# Pairing a minibinder with a strand of a YopX family protein

A glutamate stands out among the aromatic and aliphatic residues along one β-strand of the target, a YopX family protein from Paenibacillus. A 65-residue minibinder was modelled against this strand and mutated step by step. All structures and binding effects here were computed, and experiments might show otherwise.

Target sequence: MRDIKFRGKPINGTGWVYGYYVYQFEIGYYSQGYTDVPPRVHYIFGDKGDFCEVDPATVGQYVNYYGIEFYNGDIMLIACDCDSEYGCTHNDGIYTVVWNKETAGYALKSQSNGRLYPLDEYGEENMHVAGNIYDNPELLKLG

Starting binder: GEEDEEEEGVIYFVEIVVVVPKKNGLGSVLISIIFTSPSKKALKKIRRKKPKIVQEAIDEFYKNN

A model of the two together, with the target as the first chain:
Amino acid sequence: MRDIKFRGKPINGTGWVYGYYVYQFEIGYYSQGYTDVPPRVHYIFGDKGDFCEVDPATVGQYVNYYGIEFYNGDIMLIACDCDSEYGCTHNDGIYTVVWNKETAGYALKSQSNGRLYPLDEYGEENMHVAGNIYDNPELLKLG
Amino acid sequence: GEEDEEEEGVIYFVEIVVVVPKKNGLGSVLISIIFTSPSKKALKKIRRKKPKIVQEAIDEFYKNN
């Protein structure tokens, strides 16, 4: 497994930067005035050997699921085109991409009921990245 | 002499964490640098070297994985 890719939002800019996720903290100890709250700085480290400081709340890992490319925190629209006369049993709707610790894998969190569903419950042809929770919070209000 | 008005030692601890893949999620490569009373010049030198240090740690991780 190679090509670990992350994104993050620059603290001093717009858009996204992509690369390795790196964070650091520096702790200075003095005989008096020691601080026990280290400043943590989060970066995306890019191809050019540059560090771009980012908001850690926006950092997300790249995922490629059978050719569907997305990041943690993306908004996924599930739109099934089933030919069922009685309707589709698939849960079409708005989801967010999240990490499921119990399965050690990415899952879709239903916007309507908050439940996590594994990716293999959906056909990748029905998956459409519609945005992300940072740029497009309004999409989460669609009922 | 009077130049020794500071009887305090200063220890700087710099920890750099590179997030990497693991079987069940994400792991890290740790780079720890400790200074005892570093000069400003020494601190600047290390900060200039950070991109190289980080890149070498990344390259070594993926060479072995």

Initially, the binder's first strand paired with the target through backbone hydrogen bonds running from target Tyr21 to Tyr29. The binder's second helix covered target Tyr20, Phe45 and Phe51 and reached that glutamate, Glu26. All mutations below were in the binder.

## Step 1: Glu8→Lys, Glu15→Leu, Val17→Ile

The variant carrying Glu8→Lys, Glu15→Leu and Val17→Ile was predicted to bind far less strongly than the starting design. Binder Glu15 and Val17 had paired with target Phe25 and Tyr23, while Glu8 only grazed the target. The variant could not be placed reliably, and no single mutation could be blamed.

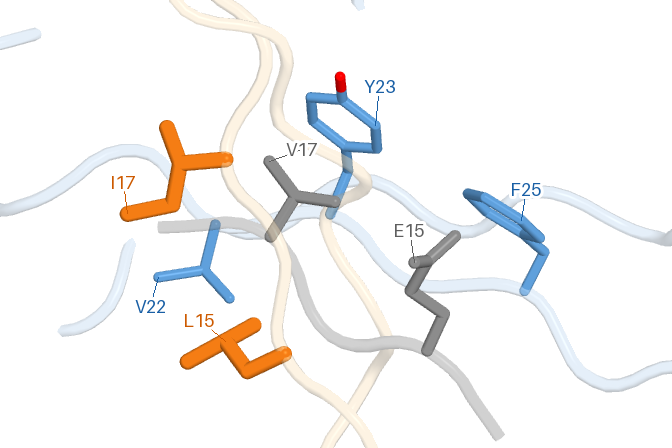
Val17→Ile and Glu15→Leu overlaid on the earlier pose near target Val22, Tyr23 and Phe25, with old side chains gray, new ones orange and target residues blue. Only one of the repeated predictions is pictured each time, with dashes for its possible hydrogen bonds; the description keeps to bonds found in a majority of the models.

## Step 2: Glu15→Ile

With Glu15→Ile alone, predicted affinity decreased sharply. The glutamate had lain against target Phe25 and hydrogen-bonded to its backbone. Isoleucine can make the same backbone bonds and suits strands, yet no dependable pose emerged, suggesting that the glutamate side chain itself mattered.

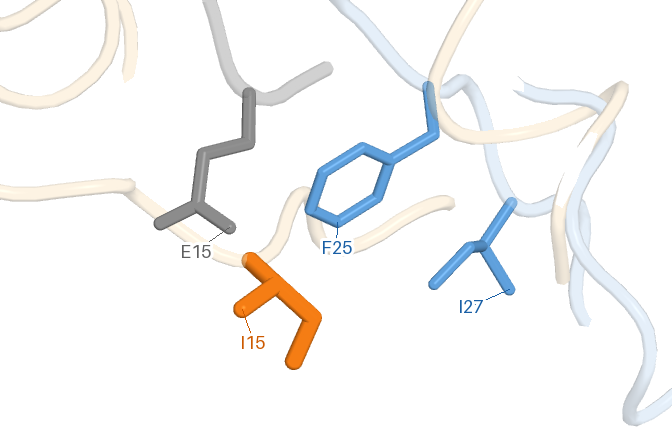
Glu15→Ile overlaid on the earlier pose beside target Phe25 and Ile27.

## Step 3: Arg47→Gly

Arg47→Gly was predicted to leave a poorer binder. The arginine, on the second helix, had formed a salt bridge with target Glu26. The variant's placement was uncertain, plausibly because glycine offered that carboxylate no partner.

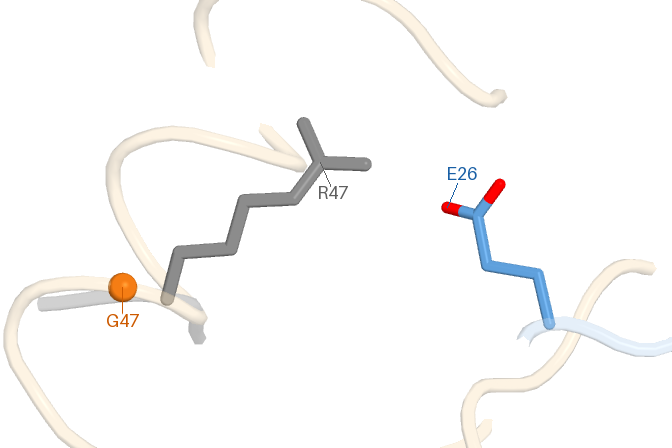
Arg47→Gly near target Glu26.

## Step 4: Glu8→Tyr, Tyr12→Leu, Phe13→Lys, Lys50→Ser

With Glu8→Tyr, Tyr12→Leu, Phe13→Lys and Lys50→Ser, computed binding came out much weaker. Binder Tyr12 and Phe13 had rested on target Gly28 and Ile27, and Lys50 had hydrogen-bonded to target Gln24. Losing the aromatic rings may have contributed, but the unresolved pose left the causes entangled.

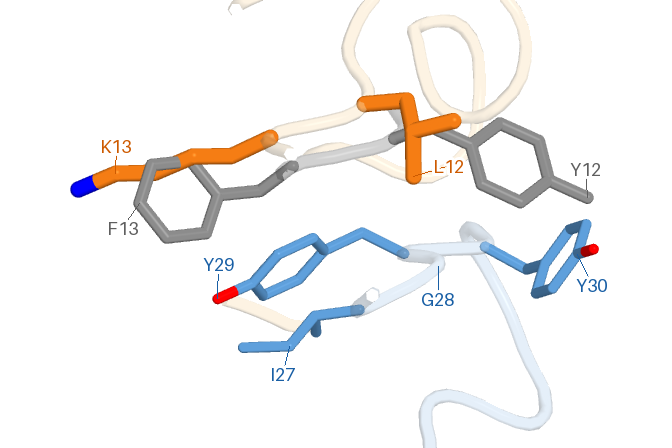
Phe13→Lys and Tyr12→Leu overlaid on the earlier pose along target Ile27 to Tyr30.

## Step 5: Glu8→Lys, Val17→Ile, Lys50→Gln

Once Glu8→Lys, Val17→Ile and Lys50→Gln were made, the modelled interaction was undermined, and the binder had no well-defined position. The set enlarged the side chain against target Tyr23 and removed the charge beside target Gln24. The loss was smaller than in step 1, which shared two mutations but also replaced binder Glu15.

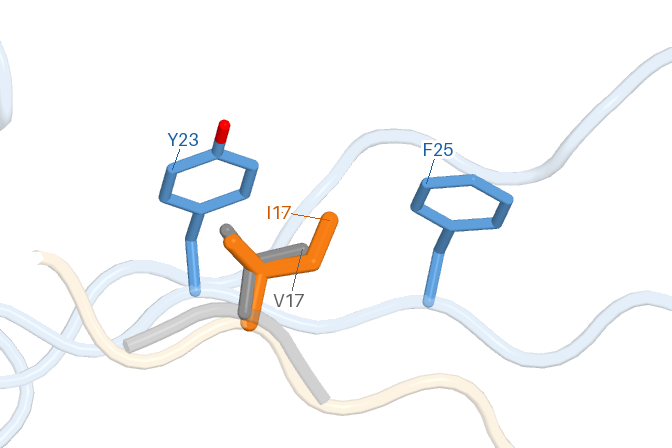
Val17→Ile beside target Tyr23 and Phe25.

## Step 6: Gly9→Arg

Introduced into the starting design, Gly9→Arg produced no net change in predicted binding. The loop glycine had brushed target Tyr30 and Ser31, and the arginine formed a backbone hydrogen bond with Ser31. This peripheral bond apparently added little, and the mutation was not kept.

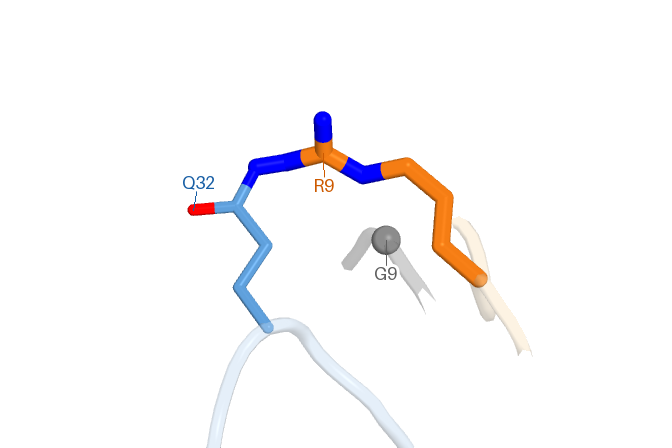
Gly9→Arg near target Gln32.

## Step 7: Val18→Asn, Gly25→Leu, Pro51→Gly, Tyr62→Phe

The variant with Val18→Asn, Gly25→Leu, Pro51→Gly and Tyr62→Phe was predicted to bind far less strongly, and its pose was unreliable. Binder Val18 had covered target Val22, Pro51 had met target Phe45 and Phe51, and Tyr62 had touched target Arg2, Ile4 and Tyr20. Thinning the nonpolar surface at positions 18 and 51 was one possible cause.

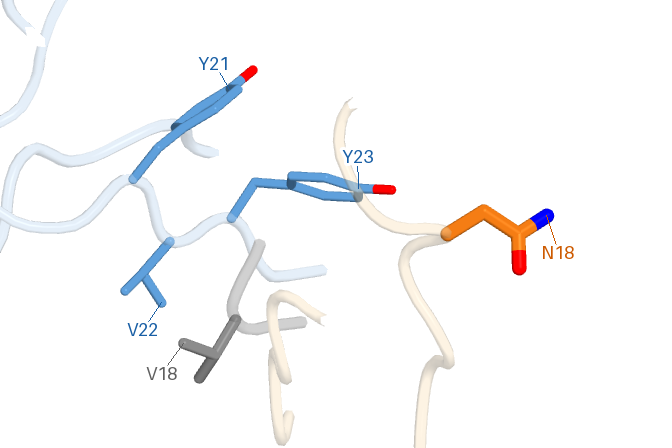
Val18→Asn overlaid on the earlier pose near target Tyr21, Val22 and Tyr23.

## Step 8: Arg47→Gln

The Arg47→Gln variant's predicted affinity decreased steeply, with no trustworthy pose. Glutamine is polar but neutral and cannot form a salt bridge with target Glu26. Together with step 3, this pointed to a need for positive charge, although the contacts did not explain why glutamine fared worse than glycine.

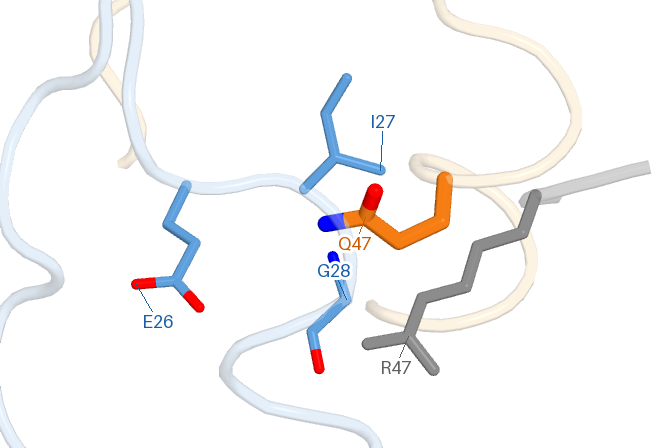
Arg47→Gln near target Glu26, Ile27 and Gly28.

## Step 9: Glu15→Pro

Glu15→Pro was predicted to leave a much poorer binder, again without a settled pose. Proline lacks the amide hydrogen used in strand pairing, here with target Phe25. Since isoleucine had also fared badly, losing the glutamate may have been damaging enough by itself.

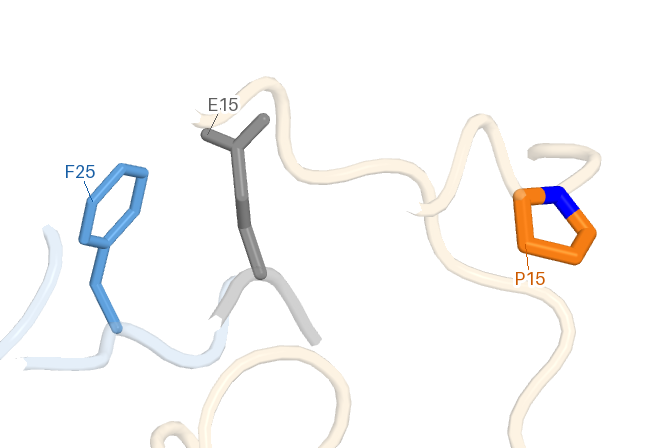
Glu15→Pro overlaid on the earlier pose beside target Phe25.

## Step 10: Lys23→Ser, Leu30→Pro, Ile34→Pro, Gln55→Leu

With Lys23→Ser, Leu30→Pro, Ile34→Pro and Gln55→Leu, computed binding came out far stronger, and this variant became the best design so far. Of these positions, only 55 held a steady contact: glutamine had touched target Phe45, whereas leucine lay against target Tyr20. Binder Val54 also gained target Val22, while Ile11 and Phe13 lost their backbone bonds to target Tyr29 and Ile27. Leucine plausibly suited the aromatic patch, but the other mutations, including two prolines in the second strand, could have acted through the fold.

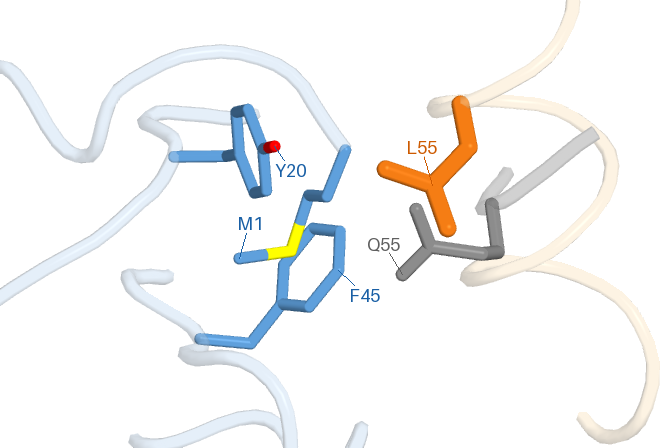
Gln55→Leu near target Met1, Tyr20 and Phe45.

## Step 11: Tyr12→His, Val19→Trp, Gly27→Glu

Once Tyr12→His, Val19→Trp and Gly27→Glu were made, the modelled interaction was severely undermined and the pose became doubtful. Only Val19 had been steadily engaged, nestled among target Phe6, Tyr21 and Tyr23. Tryptophan may have been too large for that space, though it was not tested alone.

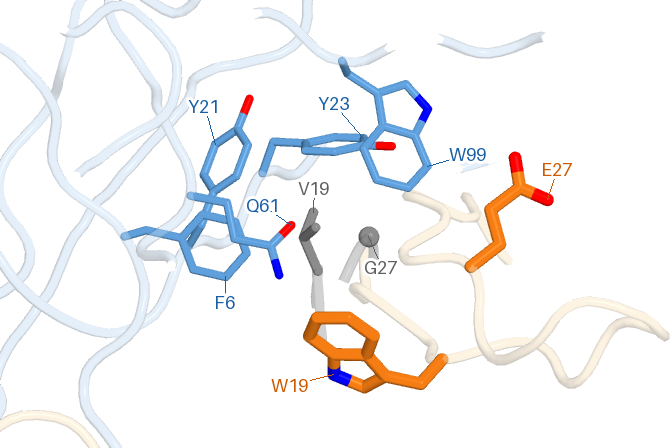
Val19→Trp and Gly27→Glu overlaid on the earlier pose near target Phe6, Tyr21, Tyr23, Gln61 and Trp99.

## Step 12: Glu7→Tyr, Pro21→Val, Leu26→Phe, Lys44→Met

Introduced into the best design so far, Glu7→Tyr, Pro21→Val, Leu26→Phe and Lys44→Met produced a large loss in predicted binding. Binder Pro21 had sat against target Lys5 and Phe6, Leu26 had skimmed target Gln61, and the others had no steady contact. Proline's compact ring may have suited the strand's end, but no reliable pose was available to show it.

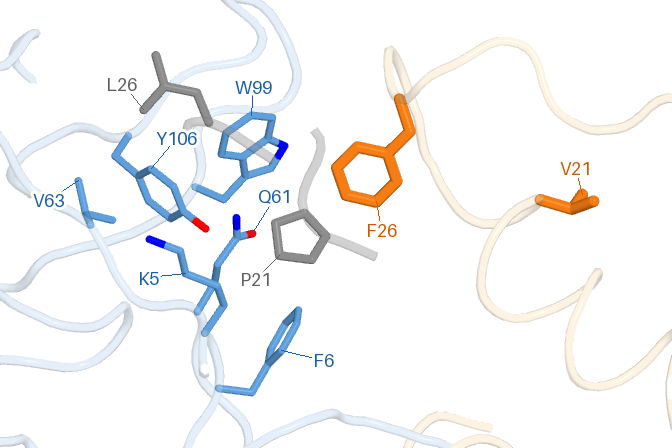
Leu26→Phe and Pro21→Val overlaid on the earlier pose near target Lys5, Phe6, Gln61 and Trp99.

## Step 13: Lys50→His

The Lys50→His variant was predicted to bind about as strongly as the best design so far, and was not kept. Histidine retained the contact with target Phe51 but gave up the hydrogen bond to target Gln24. That bond seemed dispensable, unless new contacts with target Tyr29, Tyr30 and Pro38 compensated.

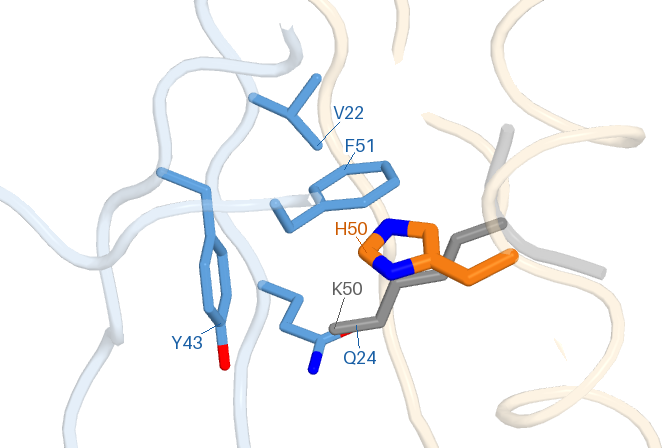
Lys50→His among target Val22, Gln24, Tyr43 and Phe51.

## Step 14: Glu56→Lys

With Glu56→Lys, predicted affinity increased, and the mutation was carried forward. Neither side chain at this helical position steadily touched the target. Elsewhere, binder Val10, Ile11 and Val20 gained contacts with target Tyr29, Tyr30 and Tyr20, while Pro51 left target Gly49 and Leu55 left Tyr20. The effect was presumably indirect, perhaps through the charge reversal.

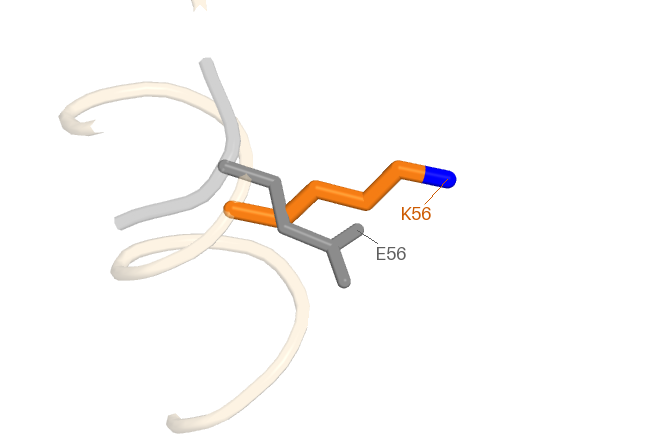
Glu56→Lys, with no target residue close enough to be drawn.

## Step 15: Phe13→Pro

Against the new best design so far, Phe13→Pro was predicted to leave a much poorer binder. The phenylalanine had by then bonded to the backbone of target Gly28 and lain against Gly28, Tyr29, Tyr30, Thr35 and Val37. Proline kept only Tyr30, and binder Ile11 lost its backbone bond to that residue, suggesting that this end of the pairing had frayed.

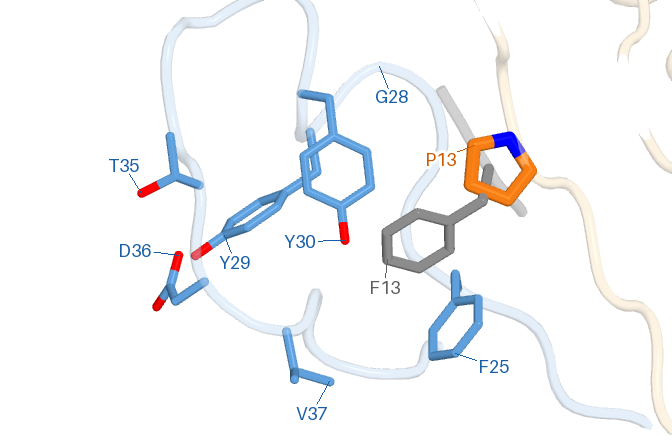
Phe13→Pro near target Phe25, Gly28 to Tyr30 and Thr35 to Val37.

## Step 16: Phe13→Val

With Phe13→Val, computed binding came out far weaker. Valine made no steady contact, the pose shifted, and binder Val10 and Ile11 let go of target Tyr29 and Tyr30. Because valine can pair in a strand, the large ring, absent from every replacement tried here, was probably the anchor.

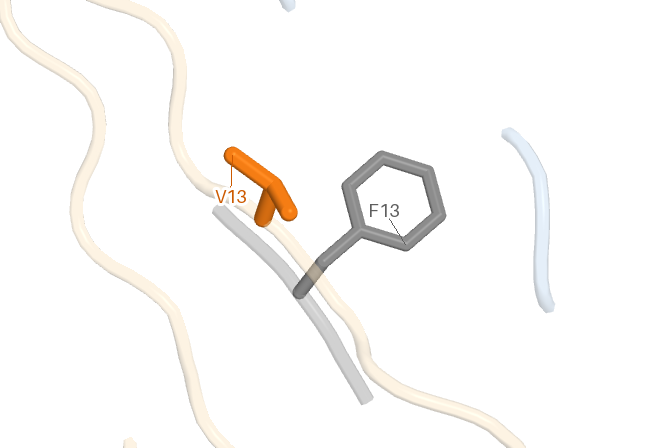
Phe13→Val with the old binder overlaid on the new pose and no target residue close enough to be drawn.

## Step 17: Ile11→Val, Val18→Phe, Pro21→Tyr

Once Ile11→Val, Val18→Phe and Pro21→Tyr were made, the modelled interaction was badly undermined, leaving no credible pose. These binder residues had contacted, respectively, target Tyr30, target Val22, and target Lys5, Phe6 and Tyr20. The new rings may have crowded the paired strands, though no mutation was isolated.

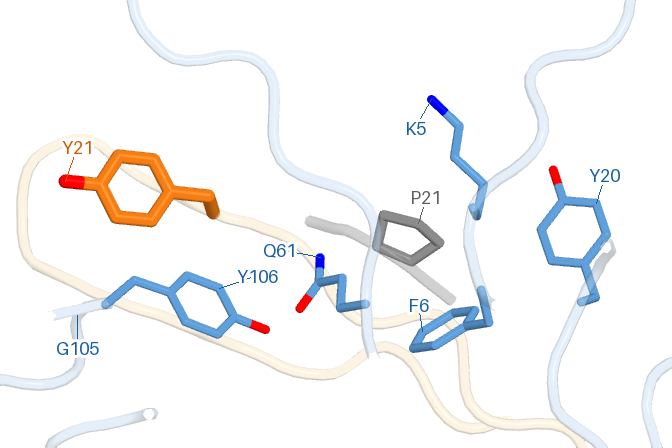
Pro21→Tyr overlaid on the earlier pose near target Lys5, Phe6, Tyr20, Gln61 and Tyr106.

## Step 18: Tyr62→Asp

Tyr62→Asp produced a large loss in predicted binding. The tyrosine had only lightly touched target Tyr20, and aspartate formed a salt bridge with target Arg2. However, the pose shifted, and binder Val10 and Ile11 lost target Tyr29 and Tyr30. The new ion pair apparently did not repay that disruption.

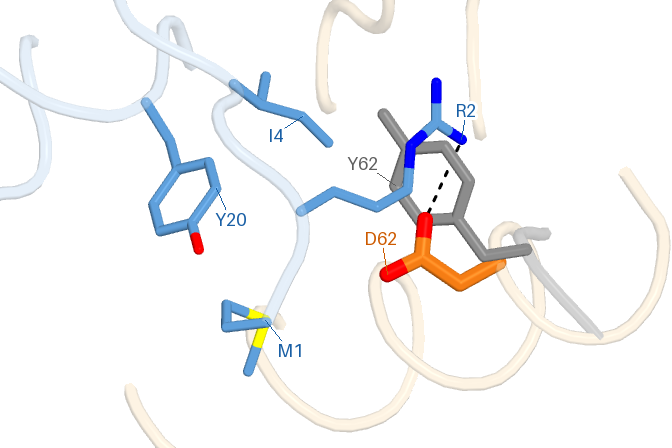
Tyr62→Asp near target Met1, Arg2, Ile4 and Tyr20.

## Step 19: Tyr12→Trp, Ser37→Leu, Lys45→Glu

The variant with Tyr12→Trp, Ser37→Leu and Lys45→Glu was predicted to bind more strongly, and was kept. Tyr12 had touched target Ile27 and Tyr29, whereas tryptophan covered Ile27 and Gly28; the other positions made no steady contact. Binder Ile11 switched its backbone bond from target Tyr30 to Tyr29, and Phe13 paired with Ile27 again. A broad ring may fit well over a glycine, but the credit belonged to the whole set.

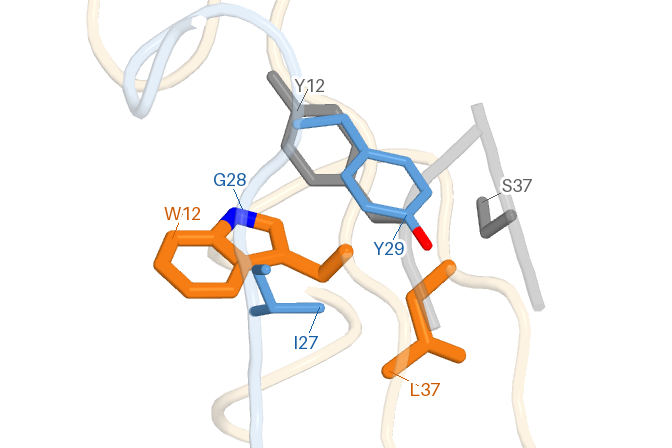
Tyr12→Trp and Ser37→Leu, with target Ile27, Gly28 and Tyr29.

## What the target asks of a binder

The best design overall combined the mutations of steps 10, 14 and 19. It was predicted to bind far more strongly than the start, with a confidently modelled interface.

Final binder: GEEDEEEEGVIWFVEIVVVVPKSNGLGSVPISIPFTLPSKKALKEIRRKKPKIVLKAIDEFYKNN

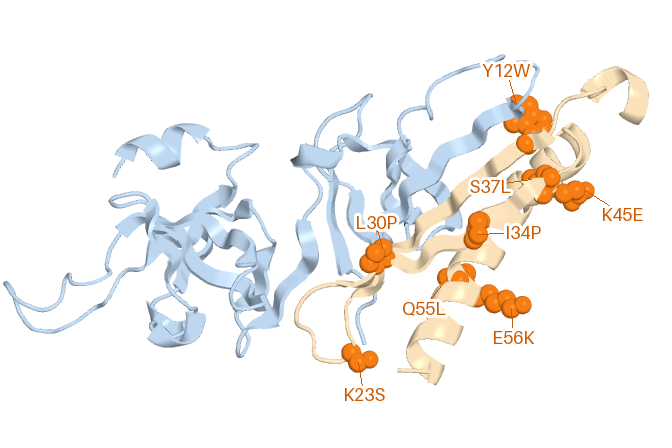
The final complex, with the target pale blue, the binder pale orange and side chains that differ from the start as orange spheres.

The predictions favor a strand whose positions 11, 13, 15, 17 and 19 pair with target Tyr29, Ile27, Phe25, Tyr23 and Tyr21. Single mutations supported an aromatic ring at binder position 13, arginine at 47 opposite target Glu26, and glutamate at 15. That glutamate formed a salt bridge with target Arg40 in the final model, a possible reason for its sensitivity. Lysine was preferred over glutamate at 56, and tyrosine over aspartate at 62.

With less certainty, they favor tryptophan at binder position 12, compact valines at 17 to 19, and proline at 21. Binder Pro51, Val54, Leu55 and Ile58 supplied a nonpolar helical face over target Tyr20, Val22, Phe45 and Phe51. The changes to avoid are prolines at the paired positions, loss of the charges at 15 and 47, a small side chain at 13, and probably bulky rings at 18, 19 and 21.